# Fitting a minibinder to an acyl-CoA thioester hydrolase

The surface this binder covers on the Succinivibrio acyl-CoA thioester hydrolase runs from helices rich in acidic side chains to strands and loops that offer hydrophobic footholds.

Target sequence: MYRKPEFIISHESIIPISFHDTDAMRIVWHGNYIKFFELAREDMFNAFDFGYDMMKKHIFAMPIIECACKYRKPLKVTDKCARVVSMMTQCEGKIEIHYEVYALNSDELCAYGHTAQVMIDARTSELLFATPKPLLEAIEAFRVKKENE

The binder has 76 residues and meets this surface mainly through its first two helices.

Starting sequence: MSEEAFKRAGKLSKGLNSAARKLLKRGDPNWEKYARVQADHLQLTLNSEKYTPEEFEKALKEYEKALKEAEEILKR

Modelled complex:
């Protein structure tokens, strides 16, 4: 049974469903949920001002090491959008993000899952055991900003 | 692509997300157009290695124009 995790920060993305995301029966194909996670994660990182510019500036990369998705209710092209809630549950040593996927105007869970990323030195490809301080600072700034809203 | 181009891309993504959500909240049907623009923009940056700097810049200018359009609608 699914239970919403406790999280450090969260972000909501609206991702339109295109005809190309669906199979012949107009149902979102399983693999496109991973694309929804990718887009929502990128949107979230942009929201706390830690996009690709910051990874380039600080010379590290964040490869995915784990990705999982569980399906409850199919999305259809007629739902128009996936509303994706991204929840960062761990940011020290690795980045763990959990996702909930809904149709645009529904609280009924369509899918859920998670990703995990490690940080590597972009020059040497060596694993960074500690999350870079600039990333931790950006996450904390966002968390504080959201609390004051 | 340059650090500066990616910084512009990130700022555009934030703006488009905010604009589409505000339009949606007030019931303006234009929300879908700008949500699609943001999704295309995220795809551009996610797949940035597949584009030349010139192609990337052209796309960014189109997305910047779309954001200005959305912001003008929101002022009405």
């Amino acid at each position: 049974m699914y239970r919403k995790p406790e999280f450090i920060i969260s972000h909501e993305s609206i991702i339109p469903i295109s005809f190309h995301d669906t199979d012949a029966m107009r149902i979102v194909w399983h693999g496109n949920y991973i694309k929804f996670f990718e887009l929502a994660r990128e949107d979230m990182f942009n929201a706390f001002d830690f996009g690709y510019d910051m990874m380039k500036k600080h010379i590290f990369a964040m490869p995915i090491i784990e990705c999982a998705c569980k399906y409850r209710k199919p999305l259809k092209v007629t739902d128009k959008c996936a509303r994706v809630v991204s929840m960062m549950t761990q940011c020290e040593g690795k980045i763990e993000i959990h996702y909930e996927v809904y149709a645009l105007n529904s609280d009924e869970l369509c899918a859920y899952g998670h990703t995990a990323q490690v940080m590597i030195d972009a020059r040497t490809s060596e694993l960074l055991f500690a999350t870079p301080k600039p990333l931790l600072e950006a996450i904390e700034a966002f968390r504080v900003k959201k609390e004051n809203e | 692509m340059s650090e500066e181009a990616f910084k512009r891309a990130g700022k555009l993504s934030k703006g488009l997300n905010s604009a589409a959500r505000k339009l949606l909240k007030r019931g303006d049907p234009n929300w879908e157009k700008y949500a699609r623009v943001q999704a295309d923009h995220l795809q551009l940056t996610l797949n940035s290695e597949k584009y030349t700097p010139e192609e990337f810049e052209k796309a960014l200018k189109e997305y910047e124009k779309a954001l200005k359009e959305a912001e003008e609608i929101l002022k009405r």

Every structure and binding outcome here is computed, and none is measured. Each design makes substitutions in the current lead, the best binder so far, beginning with the starting sequence.

## Design 1

Problem: What follows from K to M at position 14, L to F at 42 and L to V at 46?

Solution: A far poorer predicted binder, with no reliable placement on the target. In the current lead, K14 forms a salt bridge with target D49, while L42 and L46 rest on a target helix. Losing the charge or reshaping that packing could be responsible.

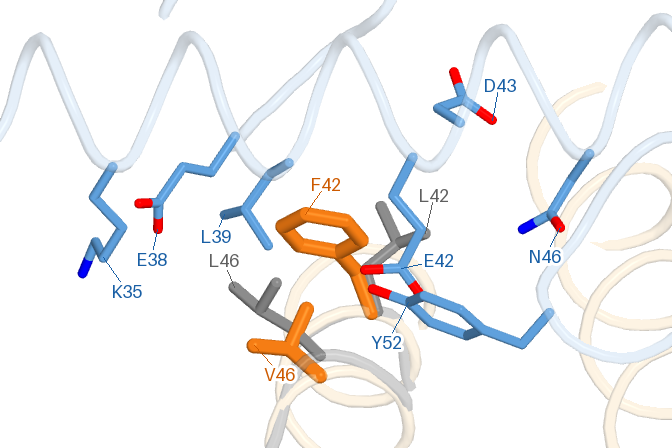
L to F at 42 and L to V at 46, overlaid on the earlier pose, with old side chains gray, new ones orange and target residues, including E38, L39 and E42, blue. These views use one predicted model apiece and draw its polar contacts as dashes; the text counts only contacts that most of the models share.

## Design 2

Problem: How do E to D at position 3 and L to Y at 42 fare?

Solution: This is a much poorer predicted binder, and its pose is uncertain. Beforehand, binder E3 touches target D53 and K57, and binder L42 sits against target L39, E42 and D43. Tyrosine may be too bulky there, though the substitutions are not separated.

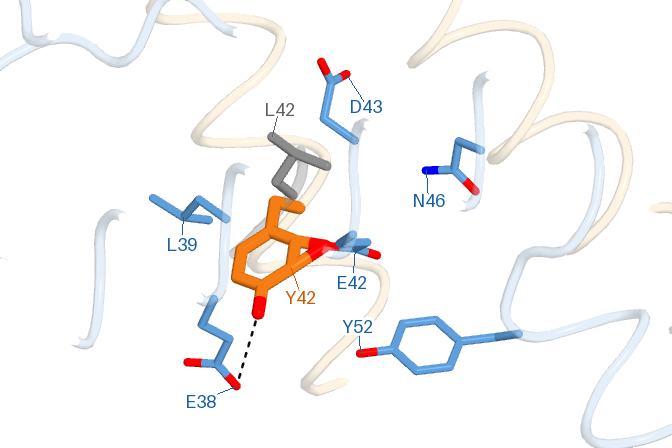
L to Y at 42, near target L39, E42 and D43.

## Design 3

Problem: What about F to L at position 6 with T to V at 45?

Solution: Predicted binding is about unchanged, and the current lead stays. Leucine keeps phenylalanine's contacts with target Y52 and D53. Valine lacks the hydroxyl that hydrogen-bonds to target E42, but has threonine's shape and lies against both E42 and Y52, suggesting that the bond is dispensable.

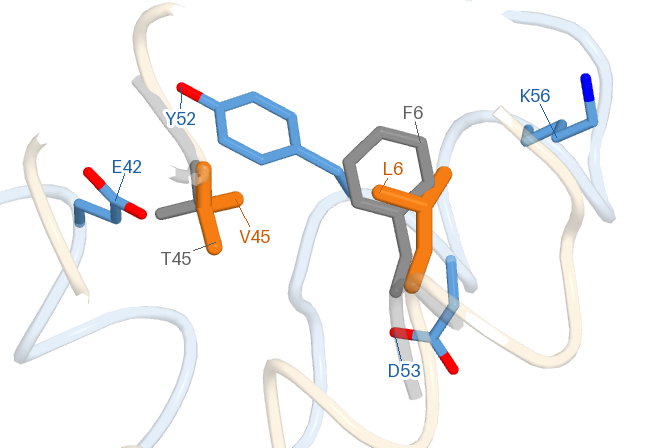
F to L at 6 and T to V at 45, near target E42, Y52 and D53.

## Design 4

Problem: And F to N at position 6 with T to W at 45?

Solution: The pair makes a far poorer predicted binder that cannot be placed confidently. Both original residues lean on target Y52. Asparagine offers that ring less hydrophobic surface, and tryptophan may crowd it.

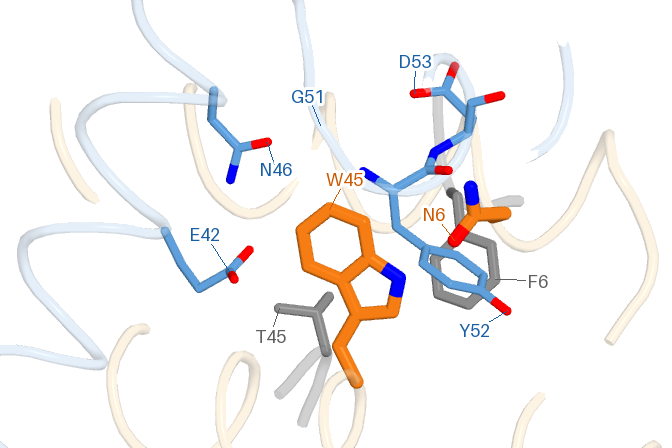
F to N at 6 and T to W at 45, near target E42 and Y52.

## Design 5

Problem: What comes of N to Y at position 17 and R to H at 21?

Solution: A much poorer predicted binder, lacking a dependable pose. In the current lead, N17 hydrogen-bonds to target D43, and R21 engages both the charge and the backbone of target E12. Tyrosine may not fit, and the shorter, mostly neutral histidine is an unlikely stand-in for arginine.

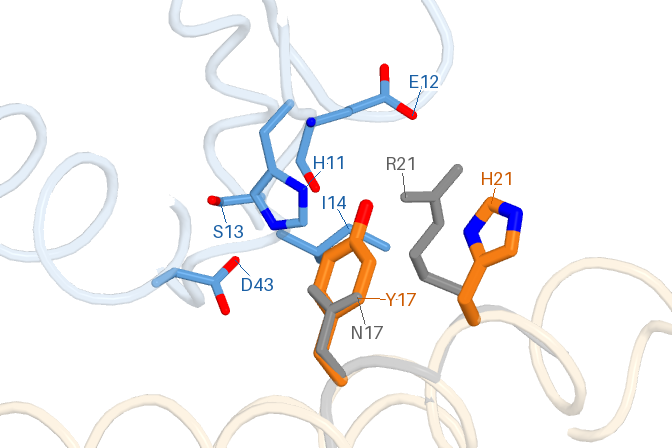
N to Y at 17 and R to H at 21, overlaid on the earlier pose near target E12 and D43.

## Design 6

Problem: What does R to M at position 36 do alone?

Solution: It gives a far poorer predicted binder, with no clear docking position. Arginine lies against target P16. Methionine should also suit a proline ring, so this contact does not explain the loss.

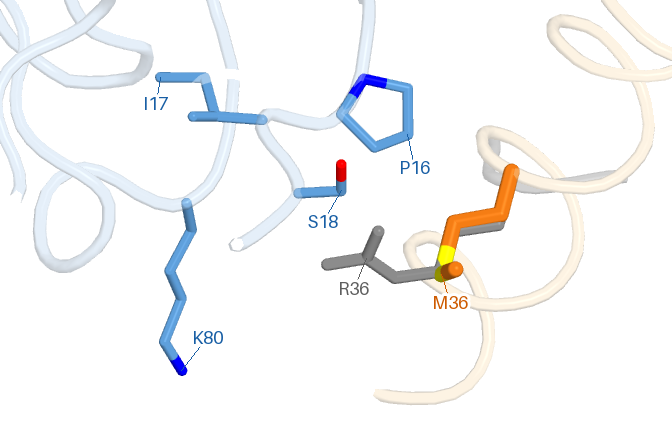
R to M at 36, near target P16 and S18.

## Design 7

Problem: What if the substitution is R to P at position 36?

Solution: Again the design is a far poorer predicted binder, its placement unresolved. Proline lacks the backbone NH that a helix needs, so besides removing arginine it may distort the binder's second helix opposite target P16.

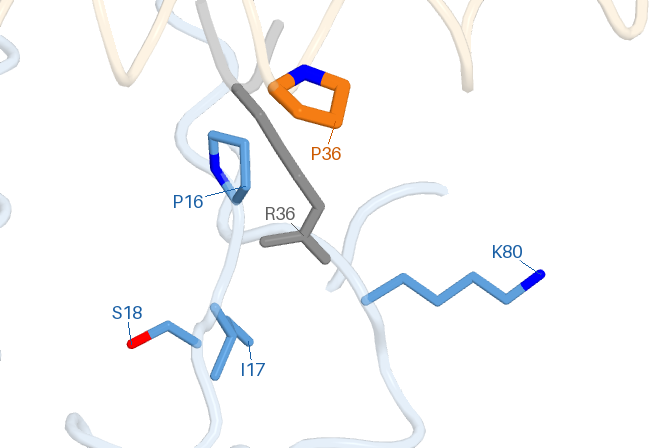
R to P at 36, near target P16 and S18.

## Design 8

Problem: How do R to K at position 21 and L to F at 42 compare with the current lead?

Solution: They yield a much poorer predicted binder without a trustworthy pose. Lysine keeps the charge but may miss arginine's hydrogen bond to the target E12 backbone. Phenylalanine may fit badly in leucine's place beside target L39. Either could be the cause.

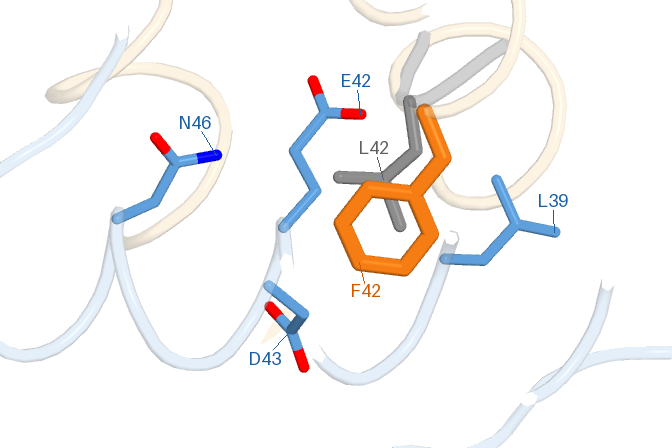
L to F at 42, overlaid on the earlier pose near target L39, E42 and D43.

## Design 9

Problem: What happens with E to D at position 3 and F to K at 6?

Solution: The result is a far poorer predicted binder, with an uncertain interface. Both original residues touch target D53, and the phenylalanine also covers target Y52. Lysine may replace that hydrophobic cover badly, although its effect is not isolated.

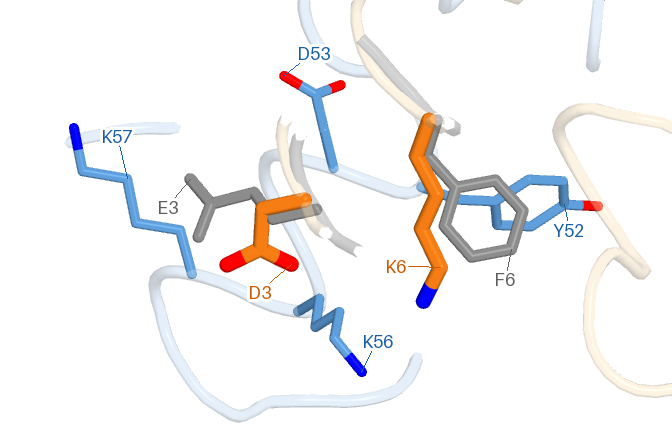
E to D at 3 and F to K at 6, overlaid on the earlier pose near target Y52, D53 and K57.

## Design 10

Problem: Where does L to A at position 42 leave the design?

Solution: It becomes a much poorer predicted binder and loses its well-defined pose. Alanine's methyl group probably cannot fill the space leucine occupies against target L39, E42 and D43. Here the loss belongs to position 42 alone.

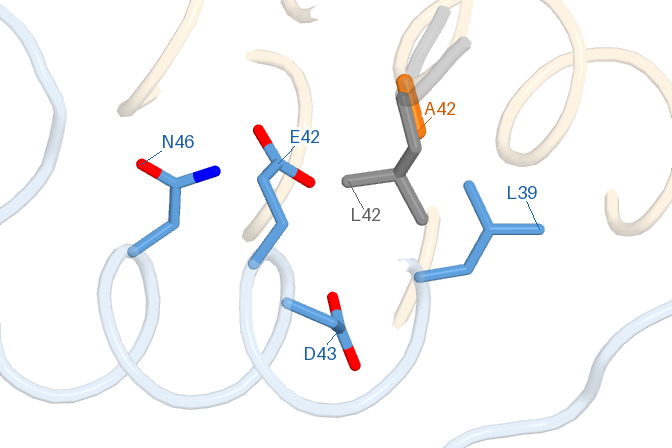
L to A at 42, near target L39, E42 and D43.

## Design 11

Problem: What of M to L at position 1, N to I at 17 and R to G at 36?

Solution: Together they make a far poorer predicted binder, with no reliable pose. Binder M1 bonds to target K56 through its backbone, which leucine could also do. Likelier causes are isoleucine, whose side chain cannot hydrogen-bond to target D43, and glycine, which leaves no side chain for target P16.

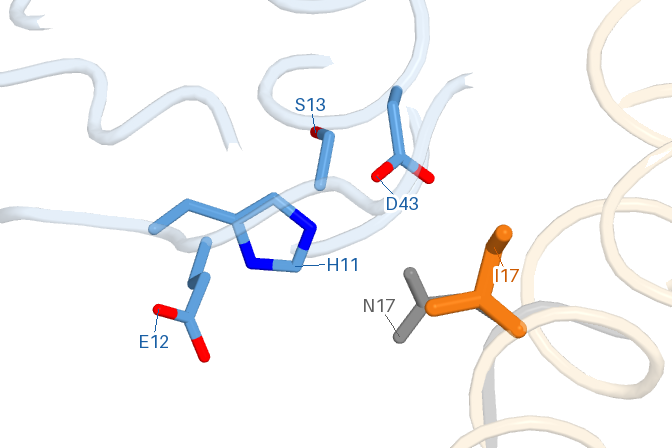
N to I at 17, overlaid on the earlier pose near target H11 and D43.

## Design 12

Problem: What is the effect of Q to R at position 38?

Solution: A much poorer predicted binder, whose placement is in doubt. The glutamine hydrogen-bonds to target D43. Arginine complements that residue's charge, but may be too long for the available space.

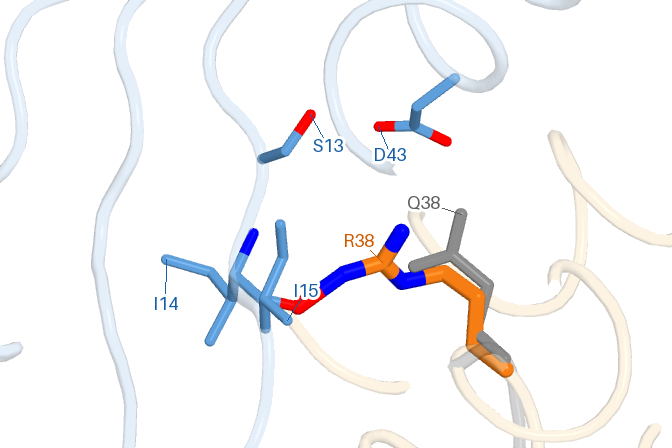
Q to R at 38, near target I14 and D43.

## Design 13

Problem: What is the effect of Q to N at position 38?

Solution: This far better predicted binder becomes the current lead. Asparagine keeps the hydrogen bond to target D43 with a shorter side chain. Binder S13 now bonds to D43 too, and binder N17 gains bonds to target H11 and the I14 backbone, while binder T45 loses its bond to target E42. The shorter reach may let neighbouring residues settle closer.

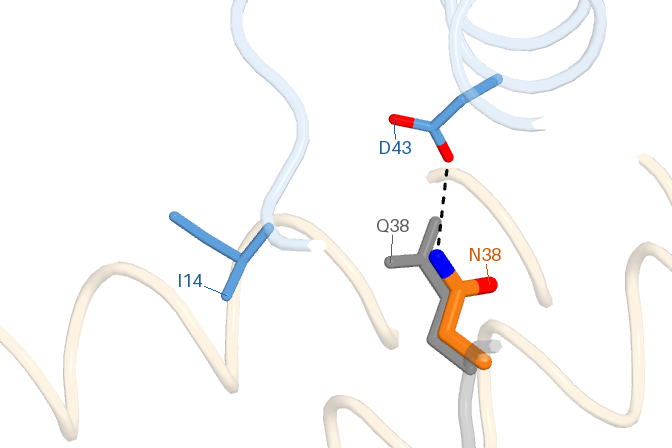
Q to N at 38, near target I14 and D43.

## Design 14

Problem: What follows from E to D at position 3, W to V at 31 and K to D at 61?

Solution: The design is a far better predicted binder, and all three substitutions carry forward. Binder D3 forms a salt bridge with target K56, replacing contacts with D53 and K57. Tryptophan spans target I14, K80, C81 and L104, whereas valine touches only L104. The smaller residue may make room, since binder A20, L24 and E32 gain contacts with target I14, R83 and K80, respectively. Position 61 makes no lasting target contact before or after. No single substitution can take the credit.

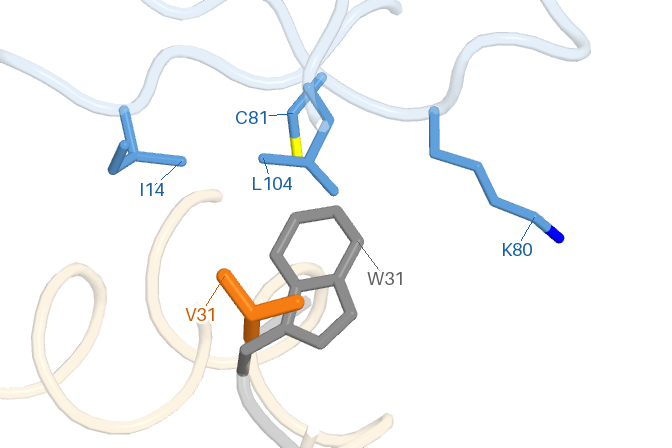
W to V at 31, near target I14, K80, C81 and L104.

## Design 15

Problem: How does R to M at position 36 fare in this background?

Solution: It is a poorer predicted binder, so arginine stays. Methionine preserves the contact with target P16, which leaves the loss unexplained. Arginine's charge or polarity may contribute something beyond packing.

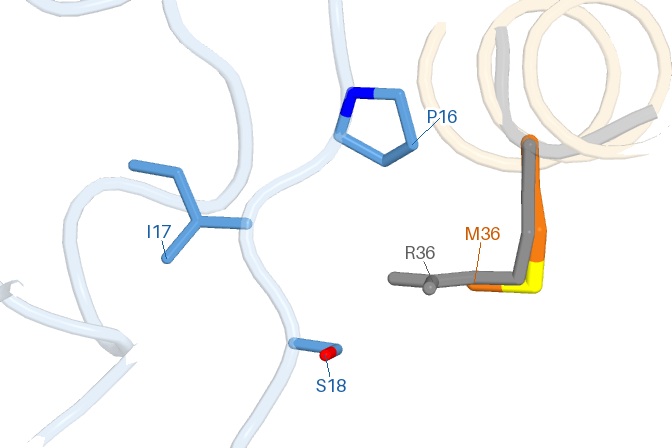
R to M at 36, near target P16, I17 and S18.

## Design 16

Problem: What do N to S at position 17 and H to N at 41 bring?

Solution: A better predicted binder, which becomes the current lead. Serine keeps the hydrogen bond to target D43 but gives up those to H11 and the E12 and I14 backbones. Binder R21 takes over bonding to H11 and the E12 backbone, while losing its E12 salt bridge and I14 contact. Neither residue at position 41 touches the target steadily, but an indirect contribution remains possible.

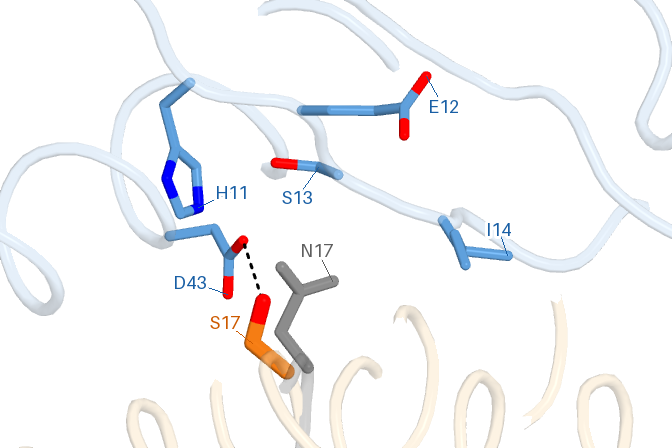
N to S at 17, near target H11, E12, I14 and D43.

## What this target wants

Design 16 is the best overall and a far better predicted binder than the start. It carries D3, S17, V31, N38, N41 and D61.

Final sequence: MSDEAFKRAGKLSKGLSSAARKLLKRGDPNVEKYARVNADNLQLTLNSEKYTPEEFEKALDEYEKALKEAEEILKR

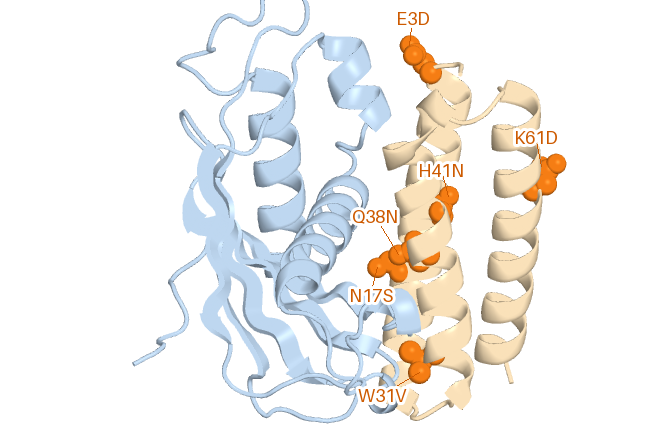
The whole final complex, with the target pale blue, the binder pale orange and side chains that differ from the start as orange spheres.

The predictions favor short polar side chains around target D43, supplied by binder S13, S17 and N38, with the clearest evidence for N38. Beside them, they favor leucine at binder position 42 against target L39, and phenylalanine or leucine at 6 with threonine or valine at 45 against target Y52.

Toward the edges, binder D3 and K14 pair with the opposite charges of target K56 and D49, and binder R21 bonds to target H11 and E12. Binder L24 and V31 give aliphatic cover to target I14 and L104, and arginine is preferred at 36, over target P16.

The predictions argue against alanine at 42, arginine at 38, and methionine or proline at 36. Aromatic residues at 42 or 45, polar ones at 6 and bulky ones at 17 also look unfavorable, although they appear only alongside other substitutions.